The target is a post-transcriptional regulator from Enterococcus.

Target sequence (residues unprefixed): MKWWEKWYFGKSLRQKLSEFHGAGYEHVTIAELWEYCQWLWSKKKVQKKSEQRQLLQQVTPYDFFDYQQIQIRTHQESLQEMEDFSDLF

Starting antibody Fv (heavy chain H:, light chain L:, each numbered sequentially): VH: QITLKESGPTLVKPTQTLTLTCTVSGFSLTDYGVNWIRQPPGKALEWLGVIFGNGDTEYNAAFMSRLTITKDNSKNQVVLTMNNMDPVDTATYYCAREFELTWDETFDYWGQGTLVTVSS VL: DIQMTQSPSSLSASVGDRVTITCKASQDIMYFVAWYQQKPGKAPKLLIYDAKTRFTGVPDRFSGSGYGTDFTFTISSLQPEDIATYFCQQATDYPLTFGQGTKLEIK

Folding the sequences together gives this model.
């Protein structure tokens, strides 16, 4: 984490985390939310910091958990492939 | 080694302007925010303000009308200027570095502090 | 402004005792609390951040807990070198604010 990321996004991230926790998702961490935001900005090819912060403010739990489900499935598929290779050797 | 050290006058008369200098070592002022915090004798710490790596500032609204924080990155110096000093401003003044590993505003390294007495 | 109300204001305990100090925030601050130790005539030292995470080099006997408005700082087995004033800080909103402190003495 770089100082300008904390300086520019810190308050918005804490406010968004509060929204998630208030909706009952208290297990969500600021690190997981930050990871999702970086993925979202990369996917949408948004480089301007003001637009990045606007997107962060629009993040919803549904979109966040859709992202996490994709990440879990991709990890499970990768582990399955590794186990299959292990059986061949 | 990360160090911060406050320097300036220890005695100031009411209505005068206080100027304190925080000299830092072991880190770059372009990479870290530096905060000013004071502690009146026997009382709680009071946060005064911060200057960030890019030179932007945030001030406590209670002091904002008479408080300025500036810096010189090449000299490793952060300067607190506080106008119109009053005896209630008697305190130990600290500079402190922002802790970078959190998404909040905590302080990992502090200077020793300097006692400033304001008396008529 | 967010007020941090700390209790007790002073505490006397014996070496080996379990010590508990509390802070209450005037509004929900989730886990954004830090705890500091300040020995007489010295600058504060960071002990705990994010309510429960120990800063580098802080002994295991120091711990923190809490969420929302109610926070607890604990020394599991008091040592002679732990004589100090301890205070909390909310770290989420400007102006940053501190508890008034708890002066800890050894009996």
């Amino acid at each position: 984490m770089k100082w300008w990321e904390k300086w520019y996004f810190g308050k918005s991230l804490r406010q968004k985390l509060s929204e998630f926790h208030g909706a009952g998702y208290e297990h969500v961490t600021i690190a997981e939310l930050w990871e999702y935001c970086q993925w979202l900005w990369s996917k949408k090819k948004v480089q301007k910091k003001s637009e990045q912060r606007q997107l962060l403010q629009q993040v919803t739990p549904y979109d966040f958990f859709d992202y996490q489900q994709i990440q879990i499935r991709t990890h499970q598929e990768s582990l399955q492939e590794m186990e299959d290779f292990s059986d061949l050797f | 080694q990360i160090t911060l050290k406050e320097s300036g006058p220890t005695l100031v008369k009411p209505t005068q302007t206080l100027t304190l200098t925080c000299t830092v070592s072991g880190f770059s002022l372009t990479d870290y925010g530096v905060n000013w915090i004071r502690q009146p004798p026997g009382k709680a710490l009071e946060w005064l303000g911060v200057i960030f790596g890019n030179g932007d500032t945030e001030y406590n609204a209670a002091f904002m009308s008479r408080l300025t924080i500036t810096k010189d990155n090449s000299k490793n110096q952060v300067v607190l200027t506080m106008n119109n000093m009053d005896p209630v401003d008697t305190a130990t003044y600290y500079c402190a570095r922002e802790f970078e590993l959190t998404w909040d505003e905590t302080f990992d390294y502090w200077g020793q502090g300097t006692l400033v007495t304001v008396s008529s | 402004d967010i007020q941090m109300t700390q209790s007790p204001s002073s505490l006397s305990a014996s070496v080996g005792d379990r010590v508990t100090i509390t802070c209450k925030a005037s509004q929900d601050i989730m886990y954004f609390v830090a705890w500091y130790q300040q020995k007489p005539g010295k600058a504060p030292k960071l002990l705990i951040y994010d309510a429960k995470t120990r800063f580098t080099g802080v002994p295991d006997r120091f711990s923190g807990s809490g969420y929302g408005t109610d926070f607890t700082f604990t020394i599991s087995s008091l040592q002679p070198e732990d004589i100090a004033t301890y205070f909390c800080q909310q770290a989420t909103d400007y102006p940053l604010t501190f508890g008034q402190g708890t002066k800890l003495e050894i009996k």

All structures and outcomes here are computed predictions, untested by experiment.

## Variant 1

Problem: Does L:F32→R, in CDR-L1, reduce binding relative to the starting design, our initial reference?

Solution: Yes, predicted binding falls sharply. The phenylalanine rests against R14 and L17, whereas the arginine variant has no reliable pose. Arginine probably sacrifices that packing while bringing positive charge near R14.

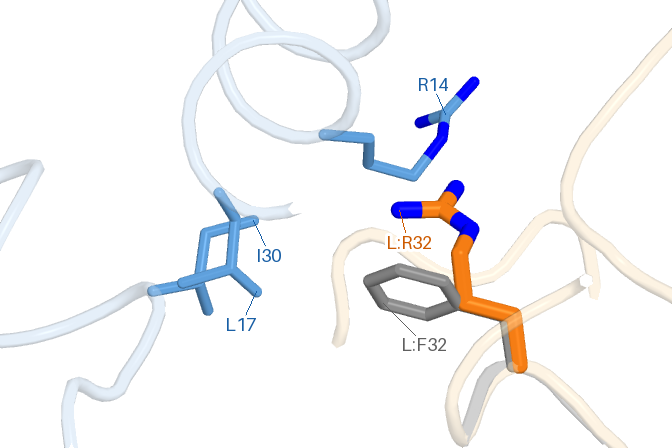
L:F32→R laid onto the reference pose near R14, L17 and I30, with the old side chain gray, the new one orange and target residues blue. In every panel, a dashed line is a polar contact in that particular model; the description keeps to bonds found in a majority of the models.

## Variant 2

Problem: Does H:W103→F, in CDR-H3, hurt binding?

Solution: Yes, it badly hurts predicted binding. The tryptophan contacts M1, E5, K6, G10, L13, I30 and W34, and its backbone hydrogen-bonds to R14. With phenylalanine, no dependable complex emerges, suggesting that one ring cannot fill this broad site.

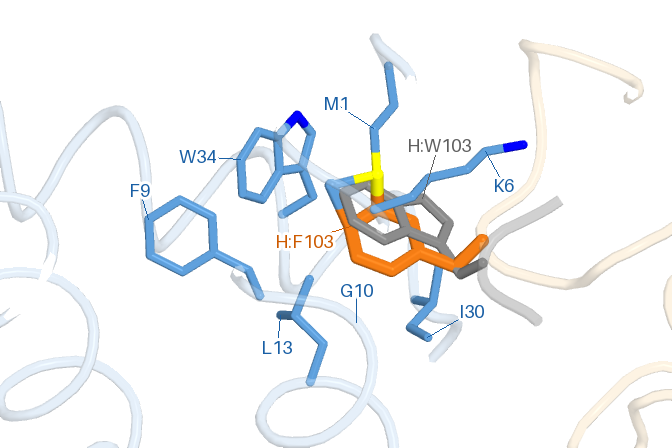
H:W103→F among target residues including M1, L13, I30 and W34.

## Variant 3

Problem: Does H:W103→Y sacrifice binding strength?

Solution: Yes, much of the predicted strength is lost, and the binder's placement becomes uncertain. Tyrosine's hydroxyl apparently cannot stand in for tryptophan's second ring among the nonpolar L13, I30 and W34.

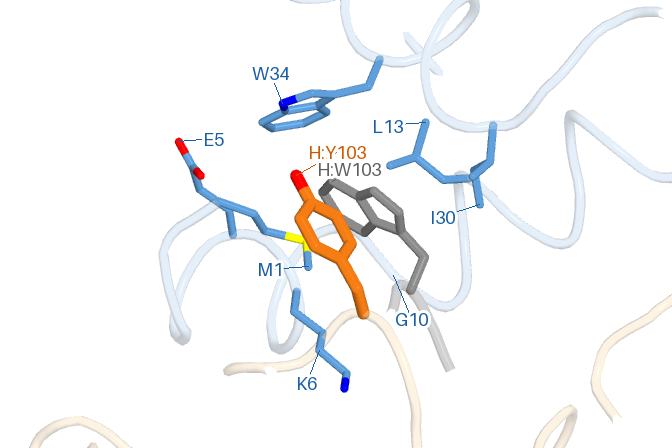
H:W103→Y laid onto the reference pose near M1, L13, I30 and W34.

## Variant 4

Problem: Does H:D104→A, in CDR-H3, favour binding or disfavour it?

Solution: It favours predicted binding, and this variant becomes the reference. Both residues hydrogen-bond to K6 through the backbone, so that bond needs no carboxylate.

Elsewhere, H:E105 gains packing and a salt bridge with R14, and H:N54 moves from W3 to W7. The H:T30 backbone bond to W3 and one L:T92 hydrogen bond to R14 disappear. Removing one of two adjacent acids may free the other to pair with R14.

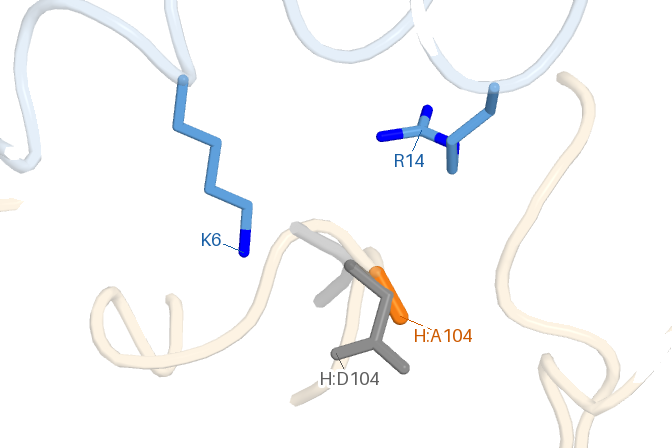
H:D104→A beside K6 and R14.

## Variant 5

Problem: Does H:F99→W, in CDR-H3, reduce binding?

Solution: Yes, modelled binding drops steeply. The phenylalanine's backbone bonds to K6, while the variant cannot be placed reliably. That contact does not explain the loss, though a larger ring might distort the loop.

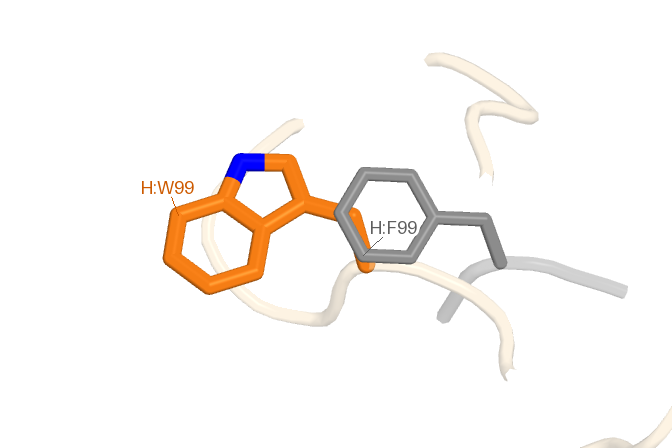
H:F99→W, with no target residue close enough to draw.

## Variant 6

Problem: With H:A104 in place, does H:W103→F hurt binding?

Solution: Yes, predicted binding again suffers greatly. The reference's tryptophan has all its earlier contacts, and phenylalanine yields no trustworthy pose. The neighbouring alanine does not compensate for the smaller ring.

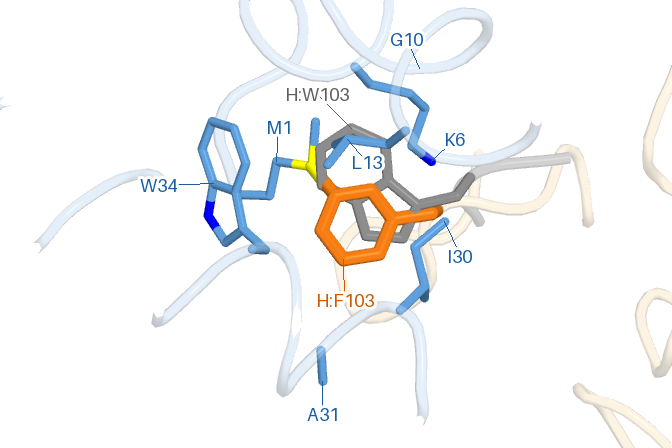
H:W103→F near M1, K6, L13, I30 and W34.

## Variant 7

Problem: Does L:T92→W, in CDR-L3, sacrifice binding strength?

Solution: No, predicted strength improves, and the replacement joins the reference. Tryptophan keeps threonine's backbone bond to R14 and adds packing against R14, Q15 and S18. Its broad ring plausibly covers helix surface that threonine cannot reach.

Meanwhile, H:T30 regains its bond to W3, H:N54 returns from W7 to W3, and L:F32 meets I30, although H:E105 loses its packing against R14.

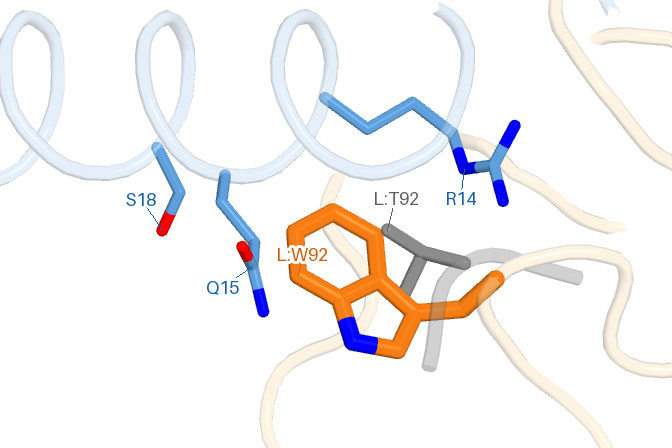
L:T92→W beside R14, Q15 and S18.

## Variant 8

Problem: Does H:T102→R, in CDR-H3, favour binding or disfavour it?

Solution: It strongly disfavours predicted binding. Threonine's backbone bonds to K6, but arginine leaves the complex poorly defined. A long, positive side chain may crowd the loop or repel K6.

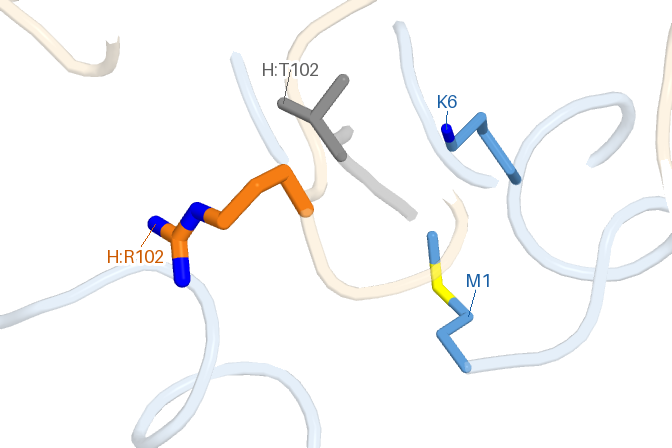
H:T102→R beside M1 and K6.

## Variant 9

Problem: Does L:F32→V reduce binding?

Solution: Yes, computed binding is far weaker. The reference's ring lies against R14 and I30, and valine gives no convincing pose. Since both valine and arginine fare badly, the position seems to need a flat aromatic surface, beyond mere hydrophobicity.

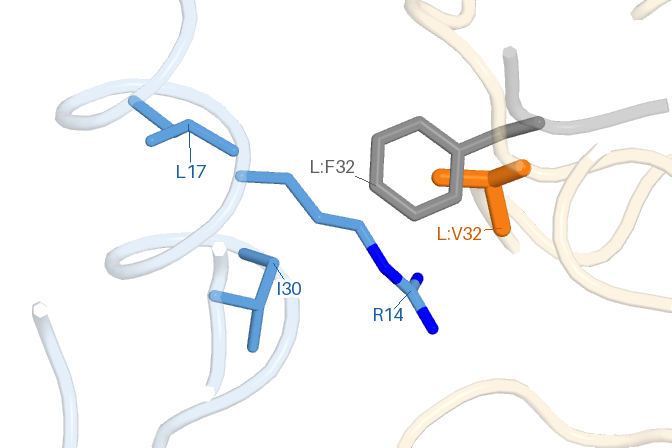
L:F32→V near R14, L17 and I30.

## Variant 10

Problem: With both H:A104 and L:W92 present, does H:W103→F hurt binding?

Solution: Yes, it still severely hurts predicted binding. This time the pose is interpretable: phenylalanine retains M1, L13, I30, W34 and the backbone bond to R14, but loses E5, K6 and G10. H:A104 also loses its backbone bond to K6. Tryptophan's advantage appears to be spanning both groups of residues.

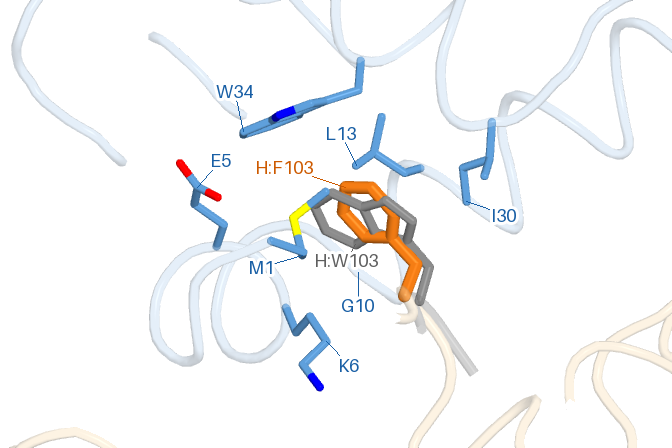
H:W103→F amid M1, E5, K6, G10, L13, I30 and W34.

## Variant 11

Problem: Does L:D93→A, in CDR-L3, sacrifice binding strength?

Solution: Yes, predicted strength declines. The aspartate lies against K11 and forms a salt bridge with it, while alanine makes no lasting target contact. Unlike H:D104, this acid pairs with the target through its side chain, which probably explains the opposite outcomes.

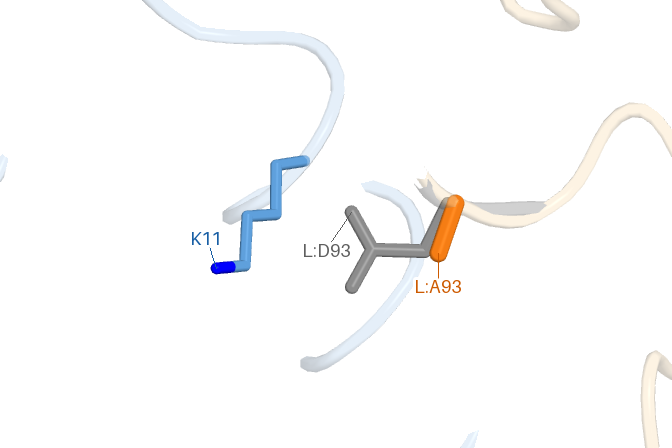
L:D93→A beside K11.

## Variant 12

Problem: Does H:E100→L, in CDR-H3, favour binding or disfavour it?

Solution: It favours modelled binding and is carried into the reference. Glutamate packs only against W3. Leucine contacts both K2 and W3 and forms a backbone-to-backbone hydrogen bond with M1, although H:E98 loses its salt bridge to K6. A nonpolar side chain likely suits the ring of W3 and the hydrocarbon stem of K2.

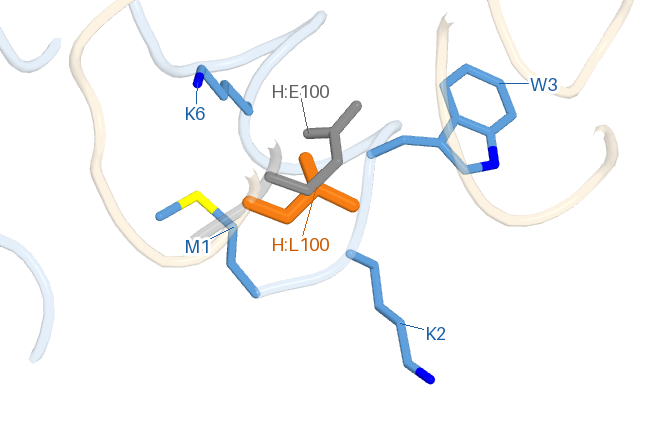
H:E100→L near M1, K2, W3 and K6.

## Variant 13

Problem: Does L:A91→Y, in CDR-L3, reduce binding?

Solution: Yes, it reduces predicted binding. Alanine only grazes R14, whereas tyrosine bonds to it through the backbone. The variant also gains the H:E98 bridge to K6 and an L:W92 contact with S18, which comes and goes between designs. However, the backbone bonds from H:L100 to M1 and H:W103 to R14 are lost, suggesting that the added bulk displaces CDR-H3.

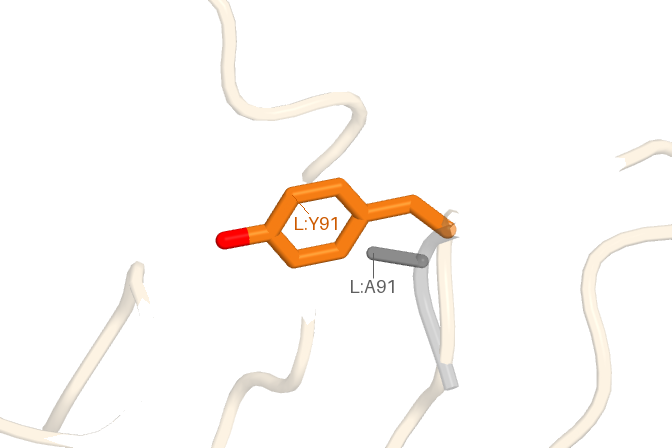
L:A91→Y, with no target residue near enough to show.

## Variant 14

Problem: Does H:E98→R, in CDR-H3, hurt binding?

Solution: Yes, binding is expected to weaken. The reference's glutamate only brushes W3 and K6. Arginine hydrogen-bonds to the W3 backbone and lies against K6, putting like charges together. The H:L100 bond to M1, the H:E105 bridge to R14 and the L:W92 contact with Q15 all vanish. Repulsion and these losses probably outweigh the gains.

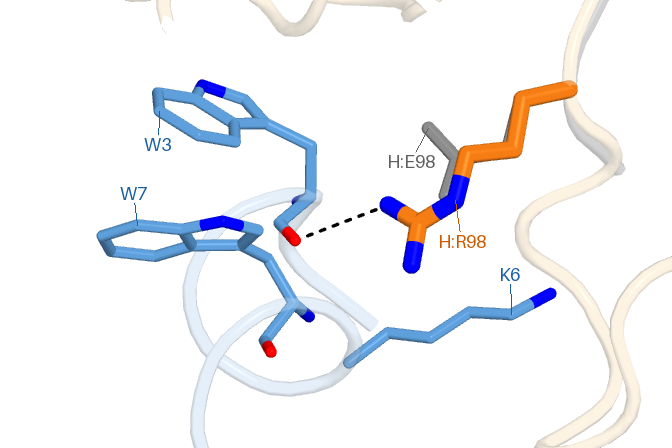
H:E98→R near W3, K6 and W7.

## Variant 15

Problem: Does H:D31→S, in CDR-H1, sacrifice binding strength?

Solution: No, predicted strength is roughly preserved. Either residue makes only glancing contact with W3, so little seems to depend on this charge. The reference keeps aspartate.

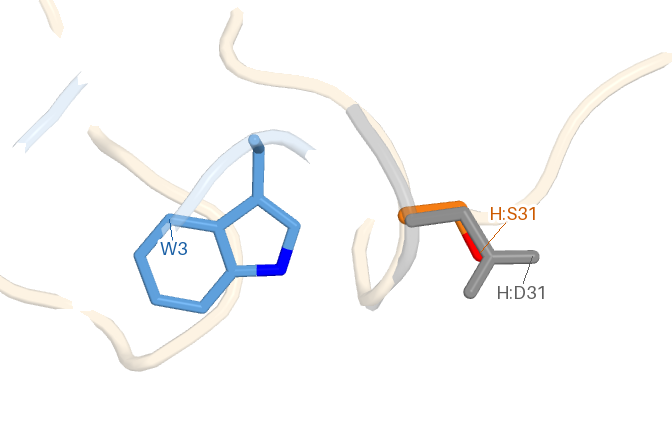
H:D31→S beside W3.

## What the target wants

The best design combines H:D104→A, L:T92→W and H:E100→L, and is predicted to bind far better than the start, with a confidently modelled interface.

Its sequence: VH: QITLKESGPTLVKPTQTLTLTCTVSGFSLTDYGVNWIRQPPGKALEWLGVIFGNGDTEYNAAFMSRLTITKDNSKNQVVLTMNNMDPVDTATYYCAREFLLTWAETFDYWGQGTLVTVSS VL: DIQMTQSPSSLSASVGDRVTITCKASQDIMYFVAWYQQKPGKAPKLLIYDAKTRFTGVPDRFSGSGYGTDFTFTISSLQPEDIATYFCQQAWDYPLTFGQGTKLEIK

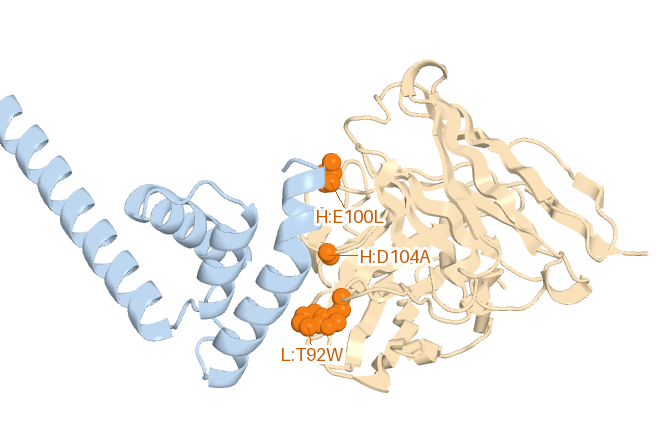
The final complex, with the target pale blue, the binder pale orange and side chains that differ from the start as orange spheres.

The predictions favour an interface centred on H:W103, whose double ring reaches from E5 and K6 to I30 and W34. Around it, they prefer an aromatic L:F32 and a broad L:W92 against R14, nonpolar H:L100 at the target's N-terminus, and small, neutral H:A104. The CDR-H3 backbone holds K6, while the acids L:D93 and H:E105 pair with K11 and R14 respectively.

They disfavour smaller rings at H:103, losing the ring at L:32 or the acid at L:93, and extra bulk at H:99 or L:91. Arginine at L:32, H:98 or H:102, close to the target's positive R14 or K6, is also predicted to weaken binding.